Designing a nanobody against subunit F of a V-type ATP synthase

A leucine lies beside a phenylalanine on a hydrophobic stretch of helix in bacterial V-type ATP synthase subunit F, the target of this nanobody. All structures and binding effects here are computed, not measured, and may be mistaken.

Target: MKSMRIVGILDKYTAEVYKFLGVEVYTCDVSQNLSDFVISKLNELKDRKEVFSVIISKNISSLIKKELRDFILSHQRPFVVEVDPVFDIDKYEDYETMIKKIVSETIGIKL

Starting nanobody: QVQLQESGGGSVQPGGSLTLSCAASGYDGIIIGTGWFRQAPGKENEGVAAIEEISGSTTYADSVKGRFTISRDNAKDTVYLRMNSLKPEDTAIYYCASTVIRRRRGGVKLYWGQGTQVTVSS

Predicted starting complex, target first:
């Protein structure tokens, strides 16, 4: 029986955790062409019949909502699921500070 | 909803052994994989050992190969990490984590335990 596969399009920290736990991942680098990267990967993955679901971390999907919605509405597969990102706890004093910083960086407010 | 409870942490001298347990409850789907991560003061969170639930395939960080063994109790929803030949560098908070395909909608979720302290000191 052919196993179903989960594939991730994830930020660096989230990708490292999911990969260690057995999920195939593509690491997403923040760039001027973020939507092109993600949509290109989704187009590749839709042709892989064993791919059941693609997970995208919310810090990525939130930056490309329109492009992602357009893809999802135009295609029956794969199922796209958003997941919470995994943060590097060691770099922050506490959980609340970590969340505030990641939210600030995600919405483009630069110090 | 899956909840993960770690146990078995504590203090031990270099060369000693500990076994950590990760008990799952509230199971609502199919587990893809379960593993252990650790975070020491001033260091990045790192994967230690993982086991894929269906195949039983295991993965280890290079730093623990030959000293640590991950296993699953087929009769329980529990994953173990047997840690032998412990070194001061193994001192960290150890977190259990699991990825689960949720029964409804085919969604995937990552669950974390709250962590258990392992201290290896002279």
């Amino acid at each position: 029986m052919k196993s179903m596969r989960i594939v991730g399009i994830l930020d660096k920290y989230t990708a490292e955790v999911y990969k260690f736990l057995g999920v195939e991942v593509y690491t997403c680098d923040v760039s001027q062409n973020l939507s092109d990267f993600v949509i290109s990967k989704l187009n590749e993955l839709k042709d892989r019949k064993e791919v059941f679901s693609v997970i995208i971390s919310k810090n990525i999907s939130s930056l490309i909502k329109k492009e992602l919605r357009d893809f999802i509405l135009s295609h029956q597969r794969p199922f796209v699921v958003e997941v919470d990102p995994v943060f590097d706890i060691d770099k922050y004093e506490d959980y609340e500070t970590m969340i505030k910083k990641i939210v600030s960086e995600t919405i483009g407010i630069k110090l | 909803q899956v909840q993960l409870q770690e146990s078995g942490g504590g203090s031990v001298q270099p060369g000693g052994s500990l076994t950590l347990s990760c008990a799952a409850s509230g199971y609502d789907g199919i587990i893809i994989g379960t593993g252990w991560f650790r975070q020491a003061p001033g260091k990045e969170n790192e994967g230690v050992a993982a086991i894929e639930e269906i195949s039983g395939s295991t993965t280890y960080a290079d730093s623990v190969k030959g000293r640590f063994t991950i296993s699953r109790d087929n009769a329980k929803d529990t994953v173990y990490l047997r840690m032998n030949s412990l070194k001061p560098e193994d001192t960290a908070i150890y977190y259990c984590a699991s990825t689960v395909i949720r029964r409804r909608r085919g969604g995937v979720k990552l669950y974390w335990g709250q962590g258990t302290q392992v201290t290896v000191s002279s």

Numbering runs sequentially along each chain, with no antibody scheme. Every mutation is in the binder, and each variant is compared with its parent, the best design so far.

Problem. What happens to binding with isoleucine in place of Ala97?

Solution. Predicted binding deteriorates sharply. Ala97, in CDR3, just grazes the target's Leu21, and the variant has no reliable pose. A branched side chain may not fit here.

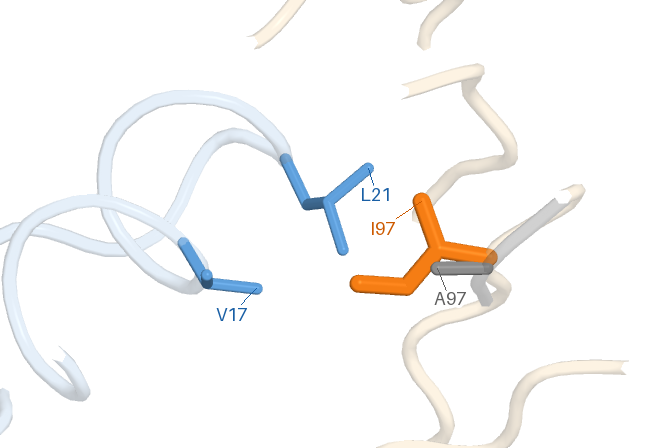
Isoleucine in place of Ala97 near target Val17 and Leu21, with the old side chain gray, the new orange and the target blue. The close-ups each come from a single predicted structure, whose polar contacts are dashed; the description keeps to bonds found in a majority of the models.

Problem. Would proline in place of Arg103 make a stronger or weaker binder?

Solution. Neither; predicted binding is comparable. Neither residue holds a steady target contact from this CDR3 position, though binder Gln39 loses its packing against target Asp90. The parent stays.

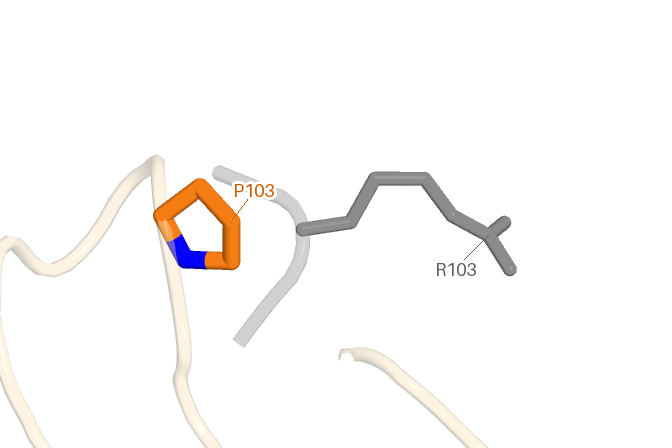
Proline in place of Arg103, with no target residue near enough to draw.

Problem. Does the binder attach better with valine in place of Gly33?

Solution. No, it is predicted to attach far less well. Gly33, in CDR1, brushes target Leu21, and with valine the pose becomes uncertain. The position may need glycine's small size or backbone freedom.

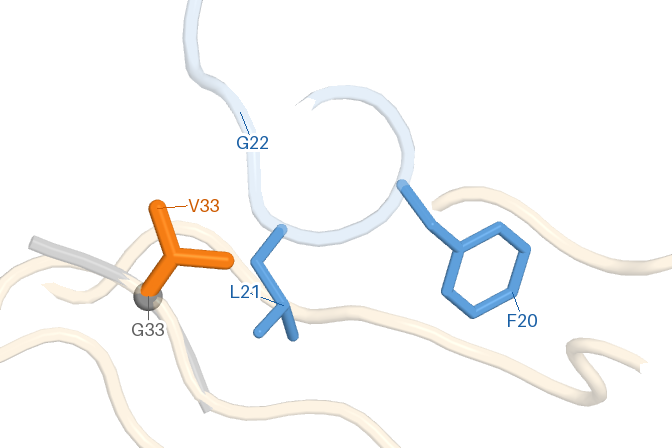
Valine in place of Gly33 near target Phe20, Leu21 and Gly22.

Problem. Is binding preserved, improved or reduced with methionine in place of Ala97 and tyrosine in place of Thr99?

Solution. Greatly reduced, by prediction. In the parent, these CDR3 residues both meet target Leu21, and Thr99 also rests against target Tyr18. No convincing complex emerges; either larger side chain could crowd the helix.

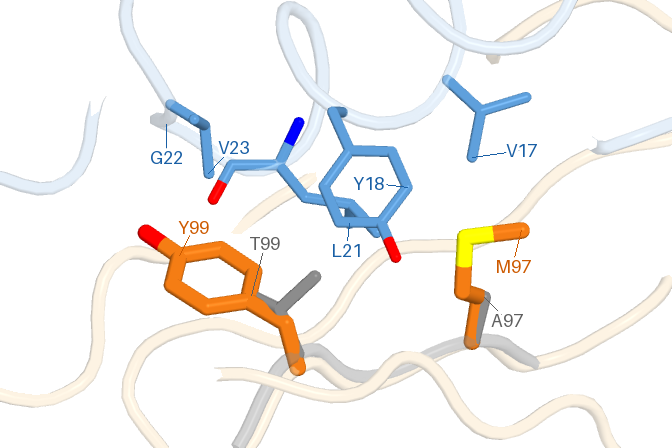
Methionine in place of Ala97 and tyrosine in place of Thr99 near target Val17, Tyr18 and Leu21.

Problem. Does a variant with proline in place of Gly106 and arginine in place of Gly107 outperform the parent?

Solution. No, it is predicted to underperform. Gly106 has no lasting target contact, Gly107 skims target Val81, and the variant cannot be placed reliably. Replacing both glycines may restrict CDR3, but the contacts do not settle the cause.

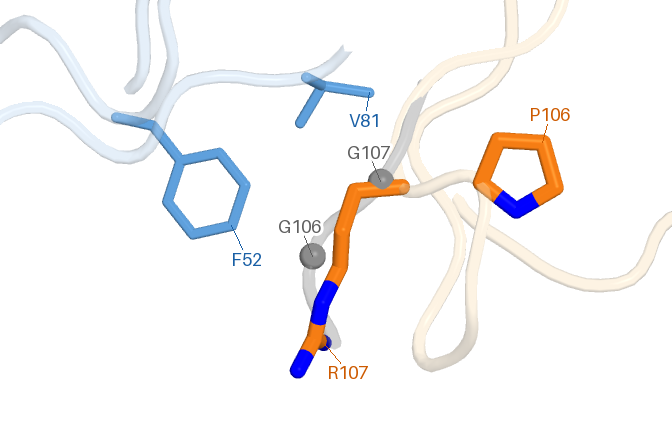
Proline in place of Gly106 and arginine in place of Gly107 near target Phe52 and Val81.

Problem. Is binding worse with phenylalanine in place of Thr99?

Solution. Yes, it is predicted to be far worse. Threonine's packing against target Tyr18 and Leu21 gives way to an uncertain pose. As with tyrosine earlier, an aromatic ring seems too bulky here.

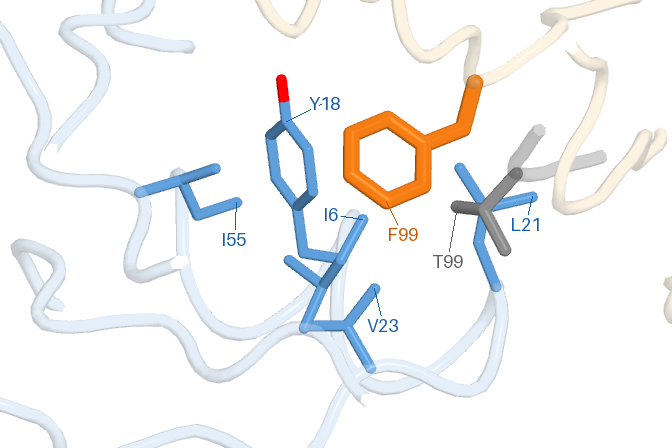
Phenylalanine in place of Thr99 near target Tyr18, Leu21 and Val23.

Problem. What happens to binding with glycine in place of Ser98?

Solution. Predicted binding deteriorates. Ser98 only grazes target Leu21, yet the variant lacks a dependable pose. So light a contact explains little; glycine may loosen the base of CDR3.

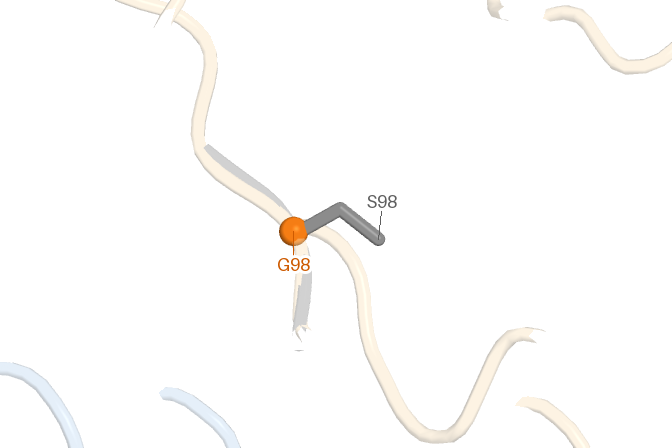
Glycine in place of Ser98, with no target residue near enough to draw.

Problem. Would leucine in place of Ala50 make a stronger or weaker binder?

Solution. Much weaker, by prediction. Ala50, in CDR2, sits against target Phe20, and leucine yields no trustworthy pose. A methyl group may be about all this space holds.

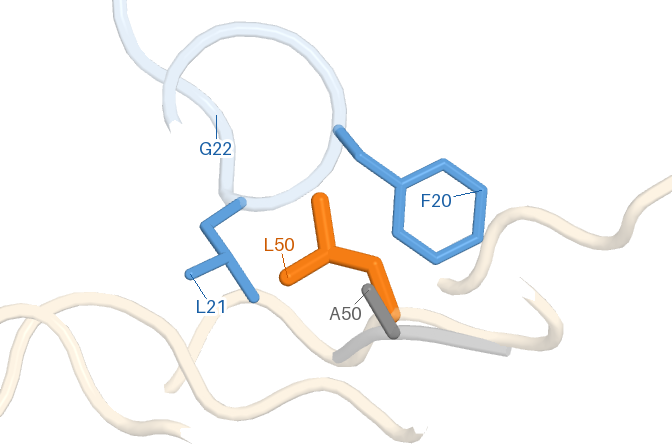
Leucine in place of Ala50 near target Phe20, Leu21 and Gly22.

Problem. Does the binder attach better with aspartate in place of Ile54?

Solution. Yes, it is predicted to attach better, and this variant becomes the parent. Neither side chain steadily touches the target in this comparison, so contacts do not explain the gain. A charged group may simply suit an exposed part of CDR2.

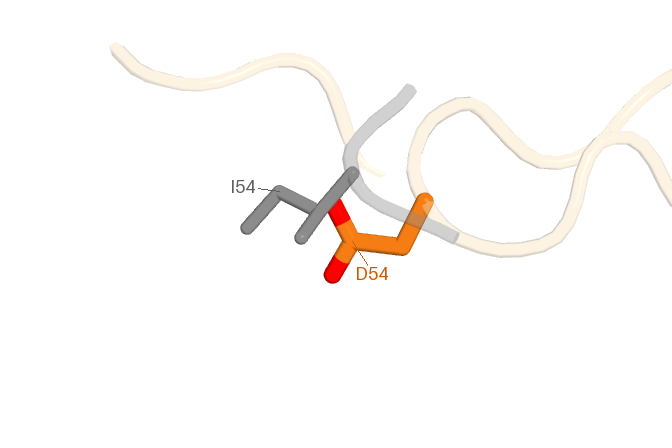
Aspartate in place of Ile54, with no target residue near enough to draw.

Problem. Is binding preserved, improved or reduced with phenylalanine in place of Ala50?

Solution. Predicted binding is greatly reduced. Alanine fits against target Phe20, whereas the variant finds no convincing arrangement. As with leucine, extra bulk seems to outweigh any hydrophobic benefit.

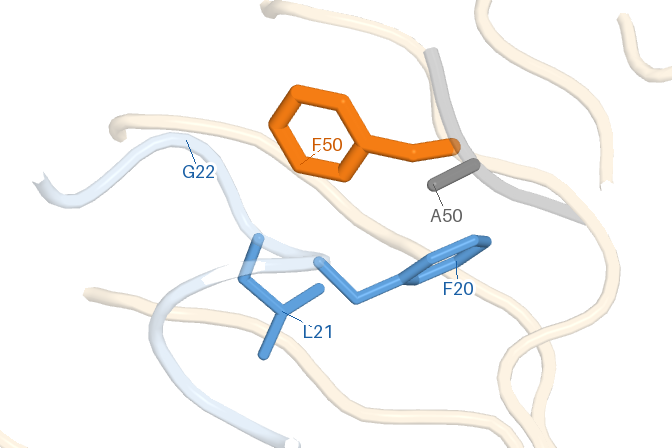
Phenylalanine in place of Ala50 near target Phe20, Leu21 and Gly22.

Problem. Does a variant with leucine in place of both Ile32 and Ala50 outperform the parent?

Solution. No, it is predicted to fall far short. In the parent, Ile32 of CDR1 lies against target Gly22 and Val23, and Ala50 against target Phe20; the variant's pose is unreliable. Leu50 alone was already very damaging, so this says little about Leu32.

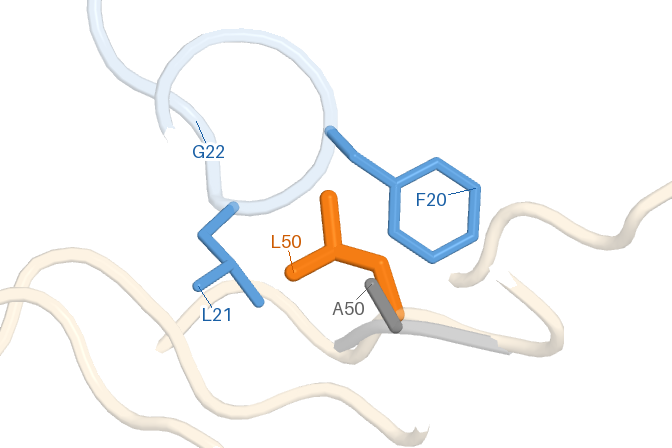
Leucine in place of Ala50 near target Phe20, Leu21 and Gly22.

Problem. Is binding worse with phenylalanine in place of Gly35 and isoleucine in place of Val108?

Solution. Yes, far worse by prediction, with no dependable pose. In the parent, Gly35 of CDR1 brushes target Leu21, while Val108 of CDR3 nestles against target Ile6, Tyr18 and Ile55. The new ring is the likelier obstacle, but neither mutation is tested alone.

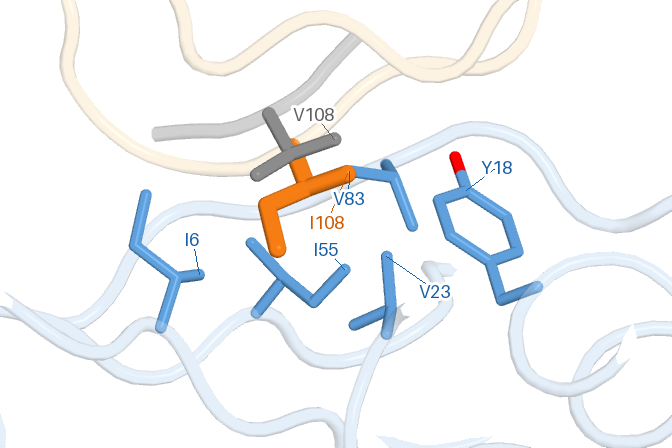
Isoleucine in place of Val108 near target Ile6, Tyr18 and Ile55.

Problem. What happens to binding with isoleucine in place of Thr99 and asparagine in place of Gly106?

Solution. Predicted binding improves, and both mutations join the parent. Ile99 keeps threonine's packing against target Tyr18 and Leu21, but gives up contact with target Val23 and a hydrogen bond to the Leu21 backbone. Branched like threonine but nonpolar, it plausibly suits a space too tight for rings. Asn106 lies against target Phe52 and Phe79, where glycine only skimmed target Phe52 and Ser53. Binder Ala50 also reaches target Leu21, while binder Ile32 leaves target Gly22 and Val23. The credit cannot be divided.

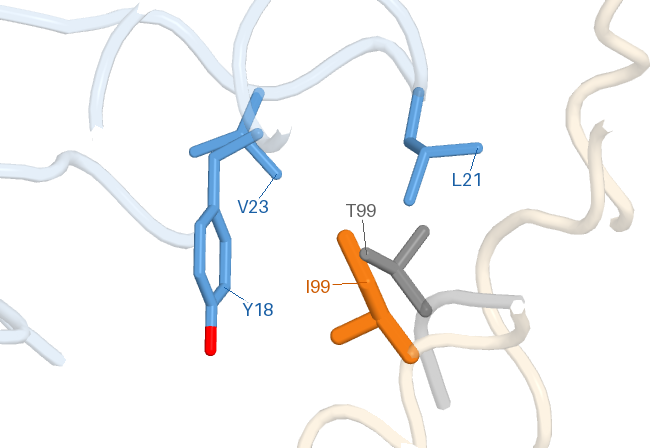
Isoleucine in place of Thr99 near target Tyr18, Leu21 and Val23.

Problem. Would serine in place of both Ala50 and Leu110 make a stronger or weaker binder?

Solution. Much weaker, by prediction. Ser50 still meets target Phe20 and hydrogen-bonds to its backbone, but loses target Leu21. In CDR3, Ser110 touches target Tyr18 as leucine did. Binder Trp112 gains target Val86, and binder Asn106 loses target Phe79. The new bond probably cannot repay putting polar groups against a hydrophobic helix, though either serine could be responsible.

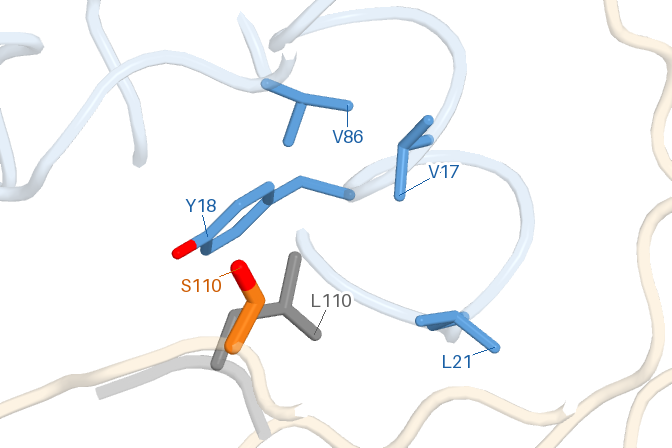
Serine in place of Leu110 near target Val17, Tyr18 and Leu21.

Problem. Does the binder attach better with tyrosine in place of Ile32 and proline in place of Arg103?

Solution. Yes, it is predicted to attach better, and both are kept. Where Ile32 just grazes target Ile6, Tyr32 lies against target Arg5, Ile6 and Val23, hydrogen-bonding to Arg5 and the Ile6 backbone. Its ring and hydroxyl seem suited to this partly polar strand. Pro103 meets target Met4 and Phe52, where arginine had no steady contact, while binder Asn106 leaves Phe52. Proline alone made little difference earlier, which hints at tyrosine, but that was in a different parent.

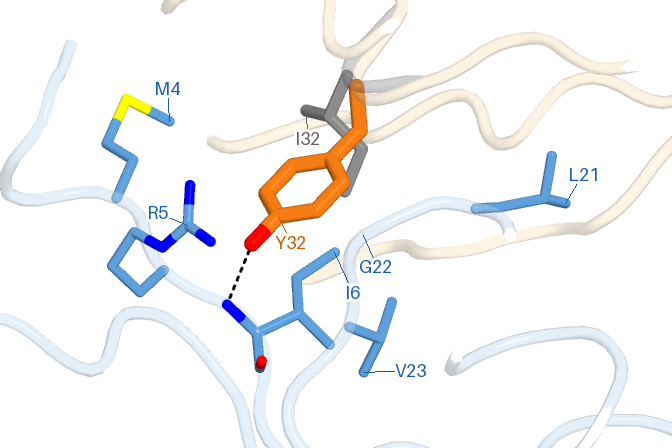
Tyrosine in place of Ile32 near target Arg5, Ile6 and Val23.

Problem. Is binding preserved, improved or reduced with glycine in place of Asp54 and aspartate in place of Leu110?

Solution. Predicted binding is reduced. In this parent, Asp54 rests against target Met1 and hydrogen-bonds to the backbone of target Lys2; glycine does neither. Asp110 keeps contact with target Tyr18 and adds a hydrogen bond to it, but brings charge to a hydrophobic patch. Binder Tyr95, Pro103 and Trp112 lose target Asp90, Met4 and Ile89, respectively. Either mutation may account for the decline.

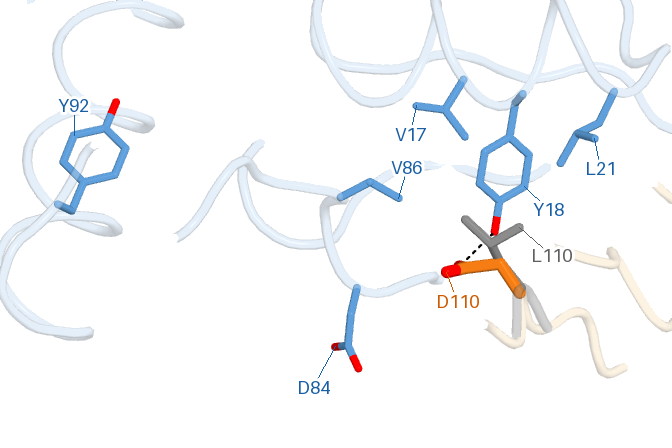
Aspartate in place of Leu110 near target Val17, Tyr18 and Leu21.

The best design overall has Tyr32, Asp54, Ile99, Pro103 and Asn106. It is predicted to bind far better than the starting nanobody, with a confidently modelled interface.

Final nanobody: QVQLQESGGGSVQPGGSLTLSCAASGYDGIIYGTGWFRQAPGKENEGVAAIEEDSGSTTYADSVKGRFTISRDNAKDTVYLRMNSLKPEDTAIYYCASIVIRPRRNGVKLYWGQGTQVTVSS

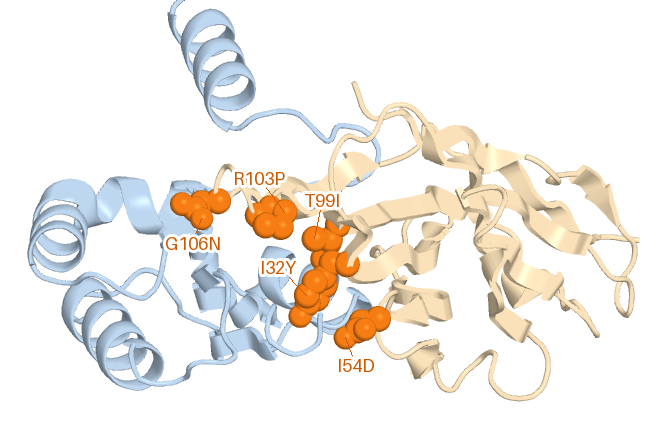
The whole final complex, with the target pale blue, the binder pale orange and the changed side chains as orange spheres.

The predictions favor close, nonpolar cover for the target's helical Val17, Tyr18, Phe20 and Leu21, supplied by binder Phe37, Ala50, Ile99, Leu110 and Trp112. Aliphatic Ile101 and Val108 cover target Ile6, while Pro103 and Asn106 reach target Phe52 and Phe79, respectively. Near the target's N-terminus, polar groups are favored: binder Tyr32 and Asp54 make hydrogen bonds, and binder Glu52 forms a salt bridge with target Arg5.

The predictions argue against enlarging binder positions 33, 50 and 97, placing a ring at 99, or putting glycine at 98. Less certainly, since these come only in pairs, they discourage bulk at 35, proline and arginine at 106 and 107, and polar side chains at 50 or 110, even when a hydrogen bond is gained.